# Mutating a nanobody against a PhoU domain-containing protein

The target was a PhoU domain-containing protein from Frankiaceae.

Target sequence, possibly a single domain of the protein: MDDLDAAIAAADADYRRTASAHSQTTDRLVSLLATRIARDVRRVGAFRDATEIGVDSDHQLDVVCTLTAVLADRDGDPAVEQLAAQIRADLLRIGDTGHFHADNRLLQLPRTTSTIRRRQAHAVRPVHAPDCRRD

Starting nanobody, numbered sequentially along the chain: QVQLQESGGGLVEAGGSLRLSCLGSGLFSSLKRNGWFRQAPGKEREFVASIFSRGGYTNYADSVKGRFTISRDNAKNTVYLQMSSLKPEDTAVYYCAGIPRTIFSVWGQGTQVTVSS

This is the structural model for those sequences.
Amino acid sequence: MDDLDAAIAAADADYRRTASAHSQTTDRLVSLLATRIARDVRRVGAFRDATEIGVDSDHQLDVVCTLTAVLADRDGDPAVEQLAAQIRADLLRIGDTGHFHADNRLLQLPRTTSTIRRRQAHAVRPVHAPDCRRD
Amino acid sequence: QVQLQESGGGLVEAGGSLRLSCLGSGLFSSLKRNGWFRQAPGKEREFVASIFSRGGYTNYADSVKGRFTISRDNAKNTVYLQMSSLKPEDTAVYYCAGIPRTIFSVWGQGTQVTVSS
Repeated sequence: MDDLDAAIAAADADYRRTASAHSQTTDRLVSLLATRIARDVRRVGAFRDATEIGVDSDHQLDVVCTLTAVLADRDGDPAVEQLAAQIRADLLRIGDTGHFHADNRLLQLPRTTSTIRRRQAHAVRPVHAPDCRRD
Repeated sequence: QVQLQESGGGLVEAGGSLRLSCLGSGLFSSLKRNGWFRQAPGKEREFVASIFSRGGYTNYADSVKGRFTISRDNAKNTVYLQMSSLKPEDTAVYYCAGIPRTIFSVWGQGTQVTVSS
């Protein structure tokens, strides 16, 4: 018999259960913070269509973009610096969750009008995805 | 001012790996973003992956996340796409592309990748 093996298995099961619950609450928090960030970013007219932002190692806004376009970056647009200050607290809080790492510093911005857009897409829906190619 | 040329395509079995290279000439360092797109027969060209020159931010299509890795070597003016766990549905012509200012407007000629089952 191996009471130690059973104790390890039980502790591992509890560890995995707790890790899963923590991951779910982290995802929820990040999603809500990203939603607030998206609202603030899209209030800048030139960034209305932004779907992603790049965040540097200091948790500052660095790039505003879509999947296929660069709308602005910190070197070329002083609006990025002002917006960076406005959203910094939310970016820091996302960073505290461990969400940002070497291959995940491009924060996805949720759609804030998805219900309205879904109705419009159903009524006059394009048959193709947004054009991300050039020939 | 910038020209892109893909290489490294070929025939590979499902589950295999392949590394695509995209060599840039001219003002390669002026590109703000590099990307890989692919086009399967009878389908529209689709986004695969991108990397920013600023900050090294990366993005991937959901269909390739965890299997493909994009990287950039500025000393060699080259962008790579490391593909692993390849599937028959990855069969396509792969295009390297670049953003000089706002949108992808610099394109390579494409390299064929064929994944056999």

Every structure and outcome described here was predicted by computer, and none was measured.

## Design 1: F104->Y

The mutation F104->Y in the nanobody's CDR3 lowered predicted affinity relative to the starting design, which remained the reference. The phenylalanine had rested against target T68. Tyrosine adds only a hydroxyl to that ring, yet the mutant could not be placed on the target with confidence. The site may disfavor a polar ring tip, but there were no reliable contacts to confirm this.

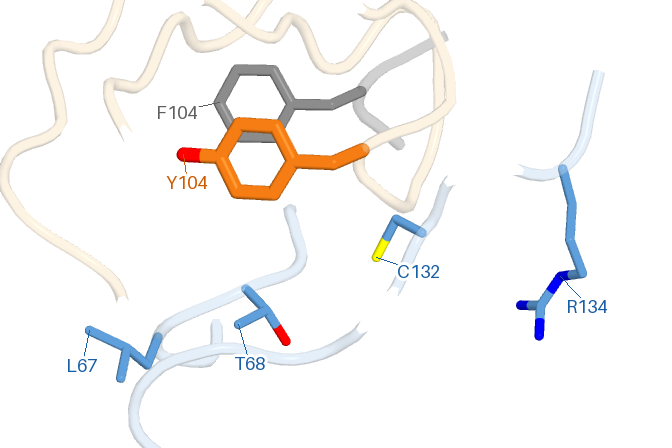
F104->Y is shown with the old side chain in gray, the new one in orange, and target L67, T68, C132 and R134 in blue. Only one of the repeated predictions is pictured each time, with dashes for its possible hydrogen bonds; the discussion ignores those that don't recur across predictions.

## Design 2: R33->M

With R33->M in CDR1, the design came out ahead in the prediction and became the reference. The arginine had hydrogen-bonded to the backbone of target T66, L67 and A69 and touched V70. Methionine kept only the V70 contact, while binder K32 gained a contact with target V70, and binder R54 with target V63 and D73. Burying a charge means stripping water from it, and arginine's hydrogen bonds may not have repaid that cost.

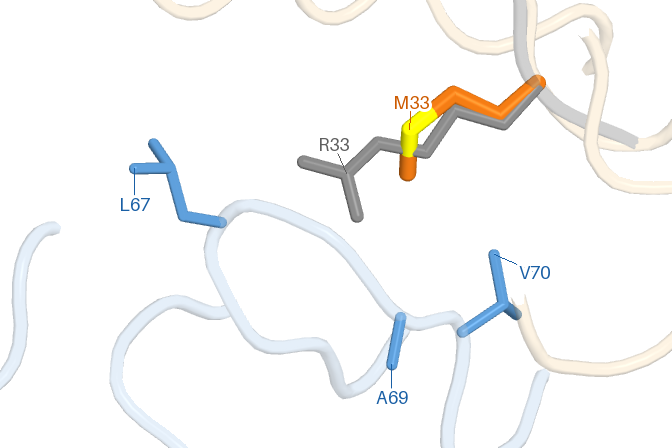
R33->M appears beside target L67, A69 and V70, with the old binder laid onto the new pose.

## Design 3: N59->L

N59->L in CDR2 improved predicted binding and was carried forward. The asparagine had formed a hydrogen bond with target E52 and lain against L67 and L106. Leucine gave up the bond but stayed in contact with all of these residues. A nonpolar side chain probably suited the target's neighboring leucines better than an amide of similar size did.

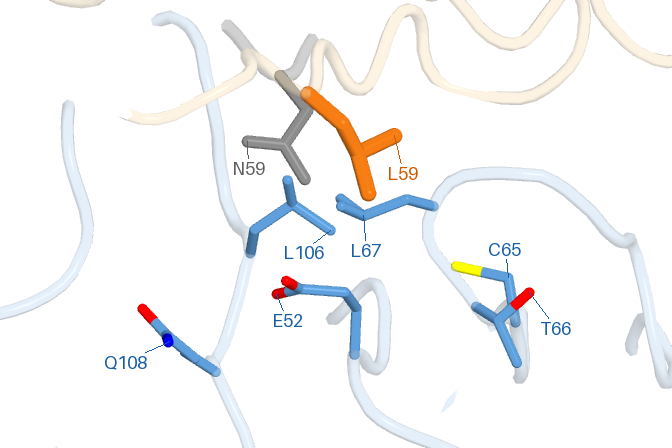
N59->L is seen among target E52, L67 and L106.

## Design 4: I99->T

Predicted binding was essentially unchanged by I99->T in CDR3, so the reference kept its isoleucine. That side chain had contacted target A69 and V70, whereas the smaller threonine only grazed V70. Binder M33 picked up a contact with target A69, which may have offset the loss.

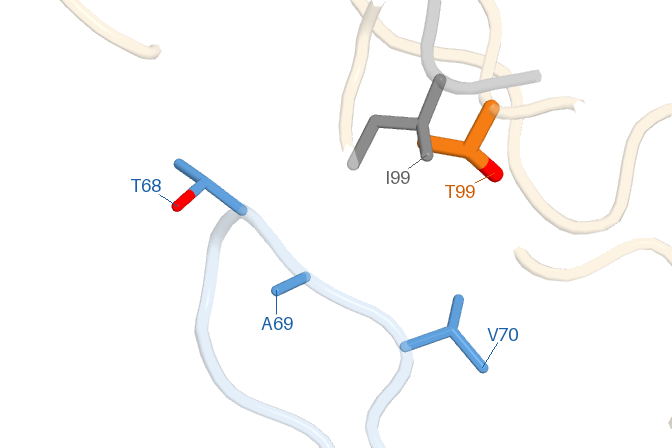
I99->T is drawn with target T68, A69 and V70.

## Design 5: Y57->M

The CDR2 mutation Y57->M was expected to reduce affinity greatly and was dropped. Tyrosine had spanned target G54, V55, D62, V63, R105 and L106, with a hydrogen bond to D62. Methionine reached only G54, R105 and L106. The nanobody also shifted, separating its M33 and F52 from target V70 and costing its R54 the packing against target D62. A flexible chain apparently could not replace a broad ring with a polar tip.

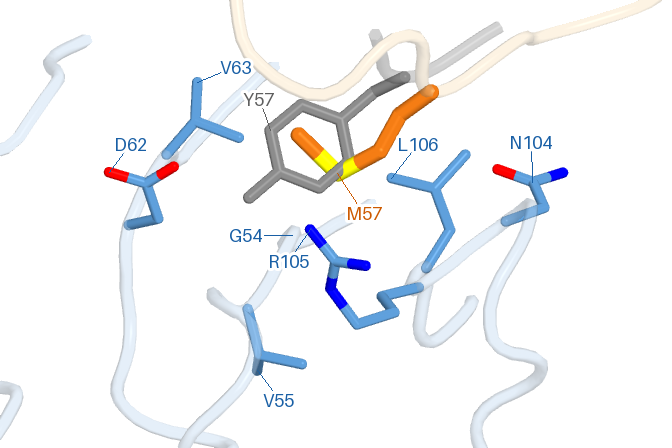
Target G54, V55, D62, V63, R105 and L106 surround Y57->M.

## Design 6: F52->V

Predicted affinity was higher with F52->V in CDR2, and this design became the reference. Phenylalanine had touched target V63, C65 and V70; valine retained V63 and V70, and the nanobody settled into a different position. Binder M33 now reached target T68 and A69, and binder S50 hydrogen-bonded to the backbone of target L67.

The move broke the salt bridge from binder K32 to target D73, along with the contacts of binder F37 with target T68 and binder I99 with target V70. The smaller side chain may have allowed a closer fit along target residues 67 to 70 that outweighed these losses.

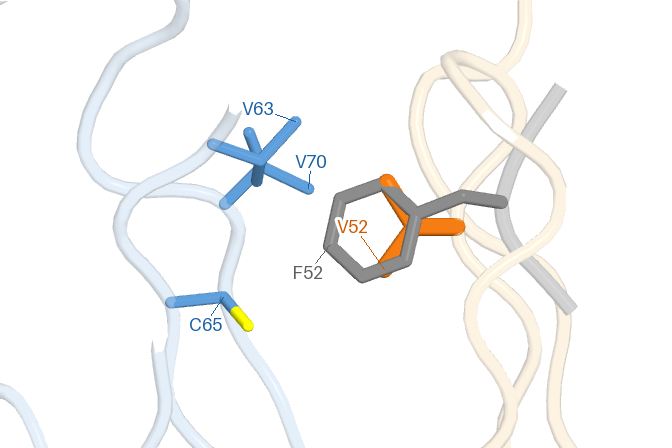
F52->V is shown against target V63, C65 and V70.

## Design 7: M33->R

M33->R, which restored the original CDR1 residue, came out far behind in the prediction and was discarded. In the reference, methionine lay along target L67, T68, A69 and V70. With arginine, no dependable binding arrangement emerged. Since the starting design had accommodated arginine, the fit reached after the CDR2 mutations may have left less room for a long, charged side chain.

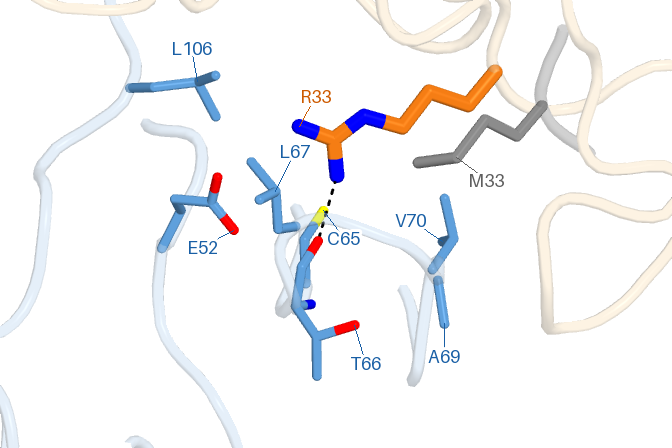
M33->R is pictured with nearby target residues, including T66, L67, A69 and V70.

## Design 8: F104->Y

Made again in the updated reference, F104->Y in CDR3 reduced predicted binding and was not kept. Either ring contacted target T68, although with tyrosine the nanobody moved and its F37 also met T68. These contacts did not explain the decline. Still, the same outcome in two backgrounds suggested that the added hydroxyl was unfavorable.

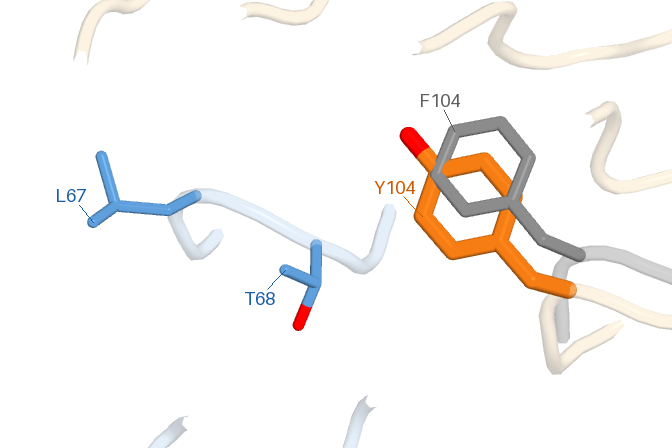
F104->Y appears next to target L67 and T68.

## Design 9: R54->K

R54->K in CDR2 left predicted affinity about where it was, and the reference stood. Arginine had made salt bridges with target D62 and D75 and touched V63 and D73, while sitting near the like charge of target R74. Lysine preserved the bridges and most of the packing without that close approach to R74. The two positive side chains seemed interchangeable here.

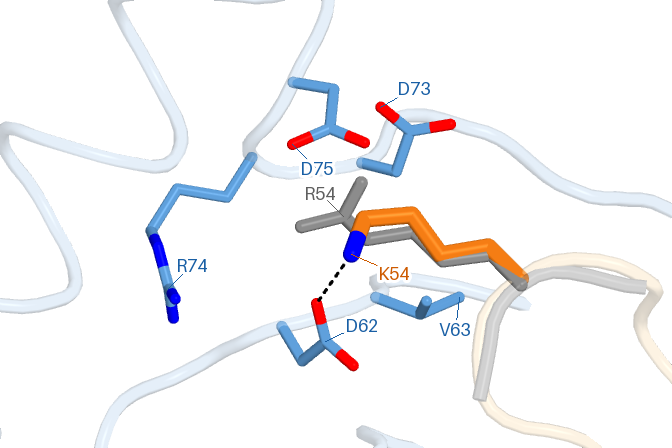
R54->K is drawn among target D62, V63, D73, R74 and D75.

## Design 10: K32->R

The design carrying K32->R in CDR1 came out roughly level in the prediction and did not replace the reference. Lysine had only brushed target V70. Arginine made fuller contact with it, and the nanobody shifted. The added contact brought no evident benefit, suggesting that binder position 32 contributed little in this arrangement.

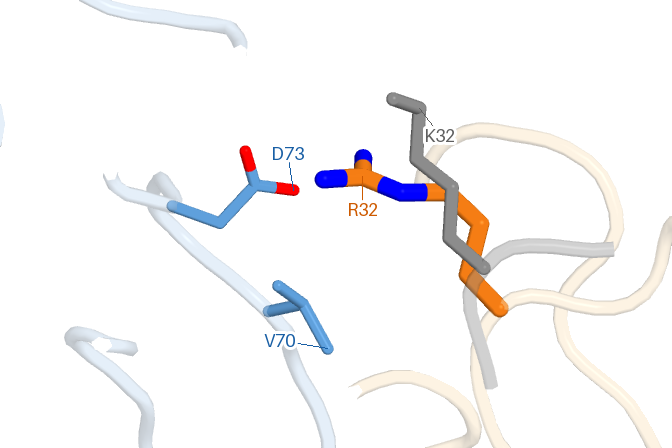
K32->R is seen with target V70 and D73.

## Design 11: V52->Y

Predicted affinity was much lower after V52->Y in CDR2, so valine stayed. Tyrosine kept the contacts with target V63 and V70 and added packing and a hydrogen bond with D73. Binder K32 regained its salt bridge to target D73, binder F37 touched target T68, and binder R45 formed a backbone-to-backbone hydrogen bond with target V124.

However, binder M33 lost target T68 and A69, and binder F47 also lost T68. The large ring probably disturbed the fit along this stretch, consistent with valine's earlier advantage over phenylalanine. Where contacts formed seemed to matter more than how many there were.

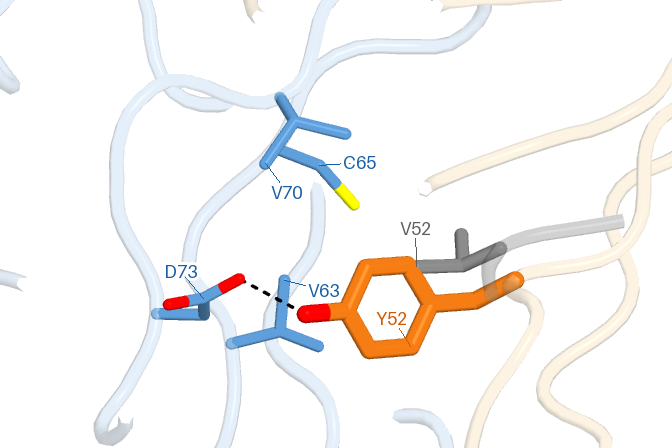
Target V63, C65, V70 and D73 frame V52->Y.

## Design 12: Y57->Q

Y57->Q in CDR2 sharply reduced predicted binding and was rejected. The reference tyrosine had nestled among target G54, D62, V63, R105 and L106 and hydrogen-bonded to D62. The mutant's position was too uncertain for its contacts to be read. Glutamine can form hydrogen bonds and methionine can pack, but neither substituted for tyrosine, so the site probably favored the aromatic ring, perhaps together with its hydroxyl.

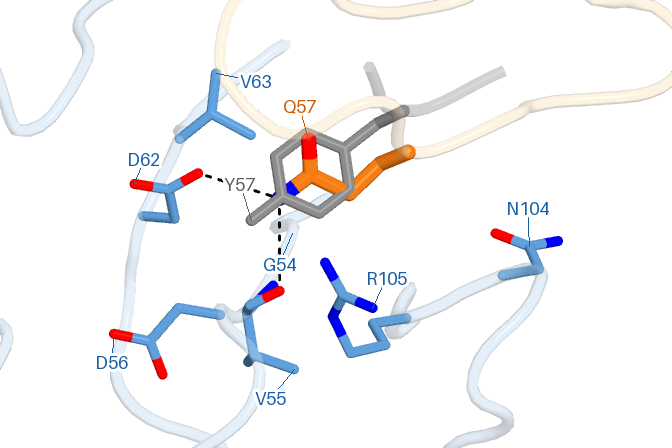
Y57->Q is shown near target G54, D62, V63 and R105.

## Design 13: M33->Y

In CDR1, M33->Y was expected to reduce affinity substantially, and the reference retained methionine. Its contacts with target L67 through V70 had no counterpart to examine, because the mutant gave no trustworthy complex. As with arginine, a bulkier and more polar residue may have fitted poorly where slender, flexible methionine could follow the surface.

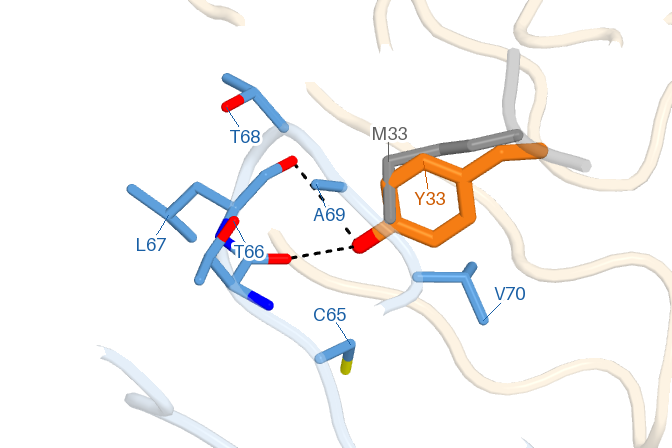
M33->Y appears alongside target residues C65 through V70.

## Design 14: V52->P

The prediction put V52->P in CDR2 far behind, leaving the reference as it was. Valine had sat against target V63 and V70, but the proline variant had no reliable placement. Small size alone was evidently insufficient. Proline restricts the backbone and lacks an amide hydrogen, so it may have distorted the loop that also carries binder Y57 and L59.

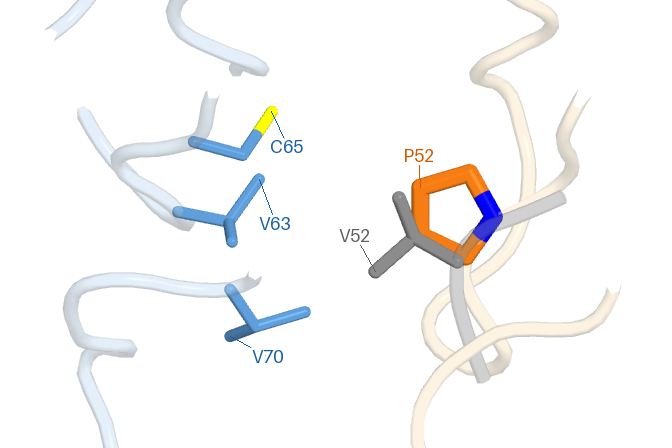
V52->P is pictured with target V63, C65 and V70.

## Design 15: L59->N

The CDR2 reversion L59->N gave much lower predicted affinity and was set aside. Leucine had contacted target E52, L67 and L106. Asparagine recovered the hydrogen bond to E52 and still touched E52 and L67, but it lost L106 and the nanobody moved. As in design 3, nonpolar packing appeared to be worth more than the hydrogen bond, and the gap was wider in this background.

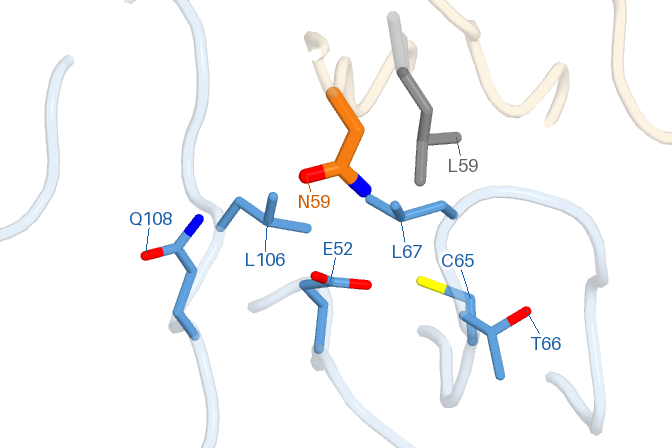
L59->N is drawn beside target E52, L67 and L106.

## Design 16: R54->I

With R54->I in CDR2, predicted binding was about the same, and arginine remained in the reference. Isoleucine touched target D73 and D75 but gave up the salt bridges to D62 and D75 and the packing against D62 and V63. Elsewhere, binder K32 formed a salt bridge with target D73, binder F37 met target T68, and binder Y57 hydrogen-bonded to the backbone of target V55, while binder M33 lost target A69. These gains, plus relief from repulsion by target R74, may have balanced the losses.

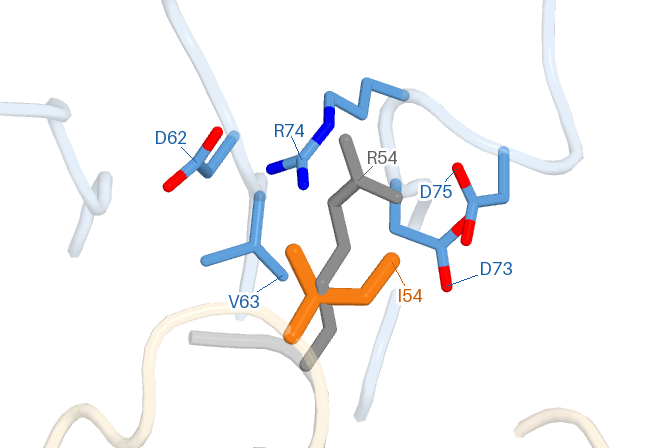
R54->I is seen among target D62, V63, D73, R74 and D75.

## What the predictions favor against this target

Design 6 was the best overall. Combining R33->M, F52->V and N59->L, it came out far ahead of the starting nanobody in the prediction, with a confidently modelled interface.

Final sequence: QVQLQESGGGLVEAGGSLRLSCLGSGLFSSLKMNGWFRQAPGKEREFVASIVSRGGYTLYADSVKGRFTISRDNAKNTVYLQMSSLKPEDTAVYYCAGIPRTIFSVWGQGTQVTVSS

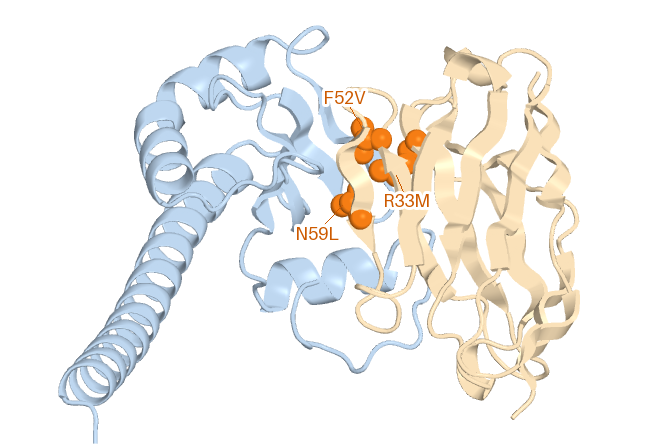
The whole final complex is shown with the target in pale blue, the binder in pale orange, and the side chains that differ from the start as orange spheres.

The predictions favored a close, largely nonpolar fit. On the binder, this meant flexible methionine at 33 along target L67 to V70, compact valine at 52 against target V63 and V70, and leucine at 59 beside target L67 and L106. Binder Y57 supplied broad packing and a hydrogen bond to target D62, and phenylalanine was preferred at binder position 104, next to target T68. Binder E44, F47, S50 and T58 also made contacts but were never varied.

Binder positions 32, 54 and 99 tolerated the mutations tried, and 54 did not need a positive charge despite the nearby target aspartates. The predictions argued against arginine or tyrosine at 33, aromatic rings or proline at 52, methionine or glutamine at 57, asparagine at 59, and tyrosine at 104.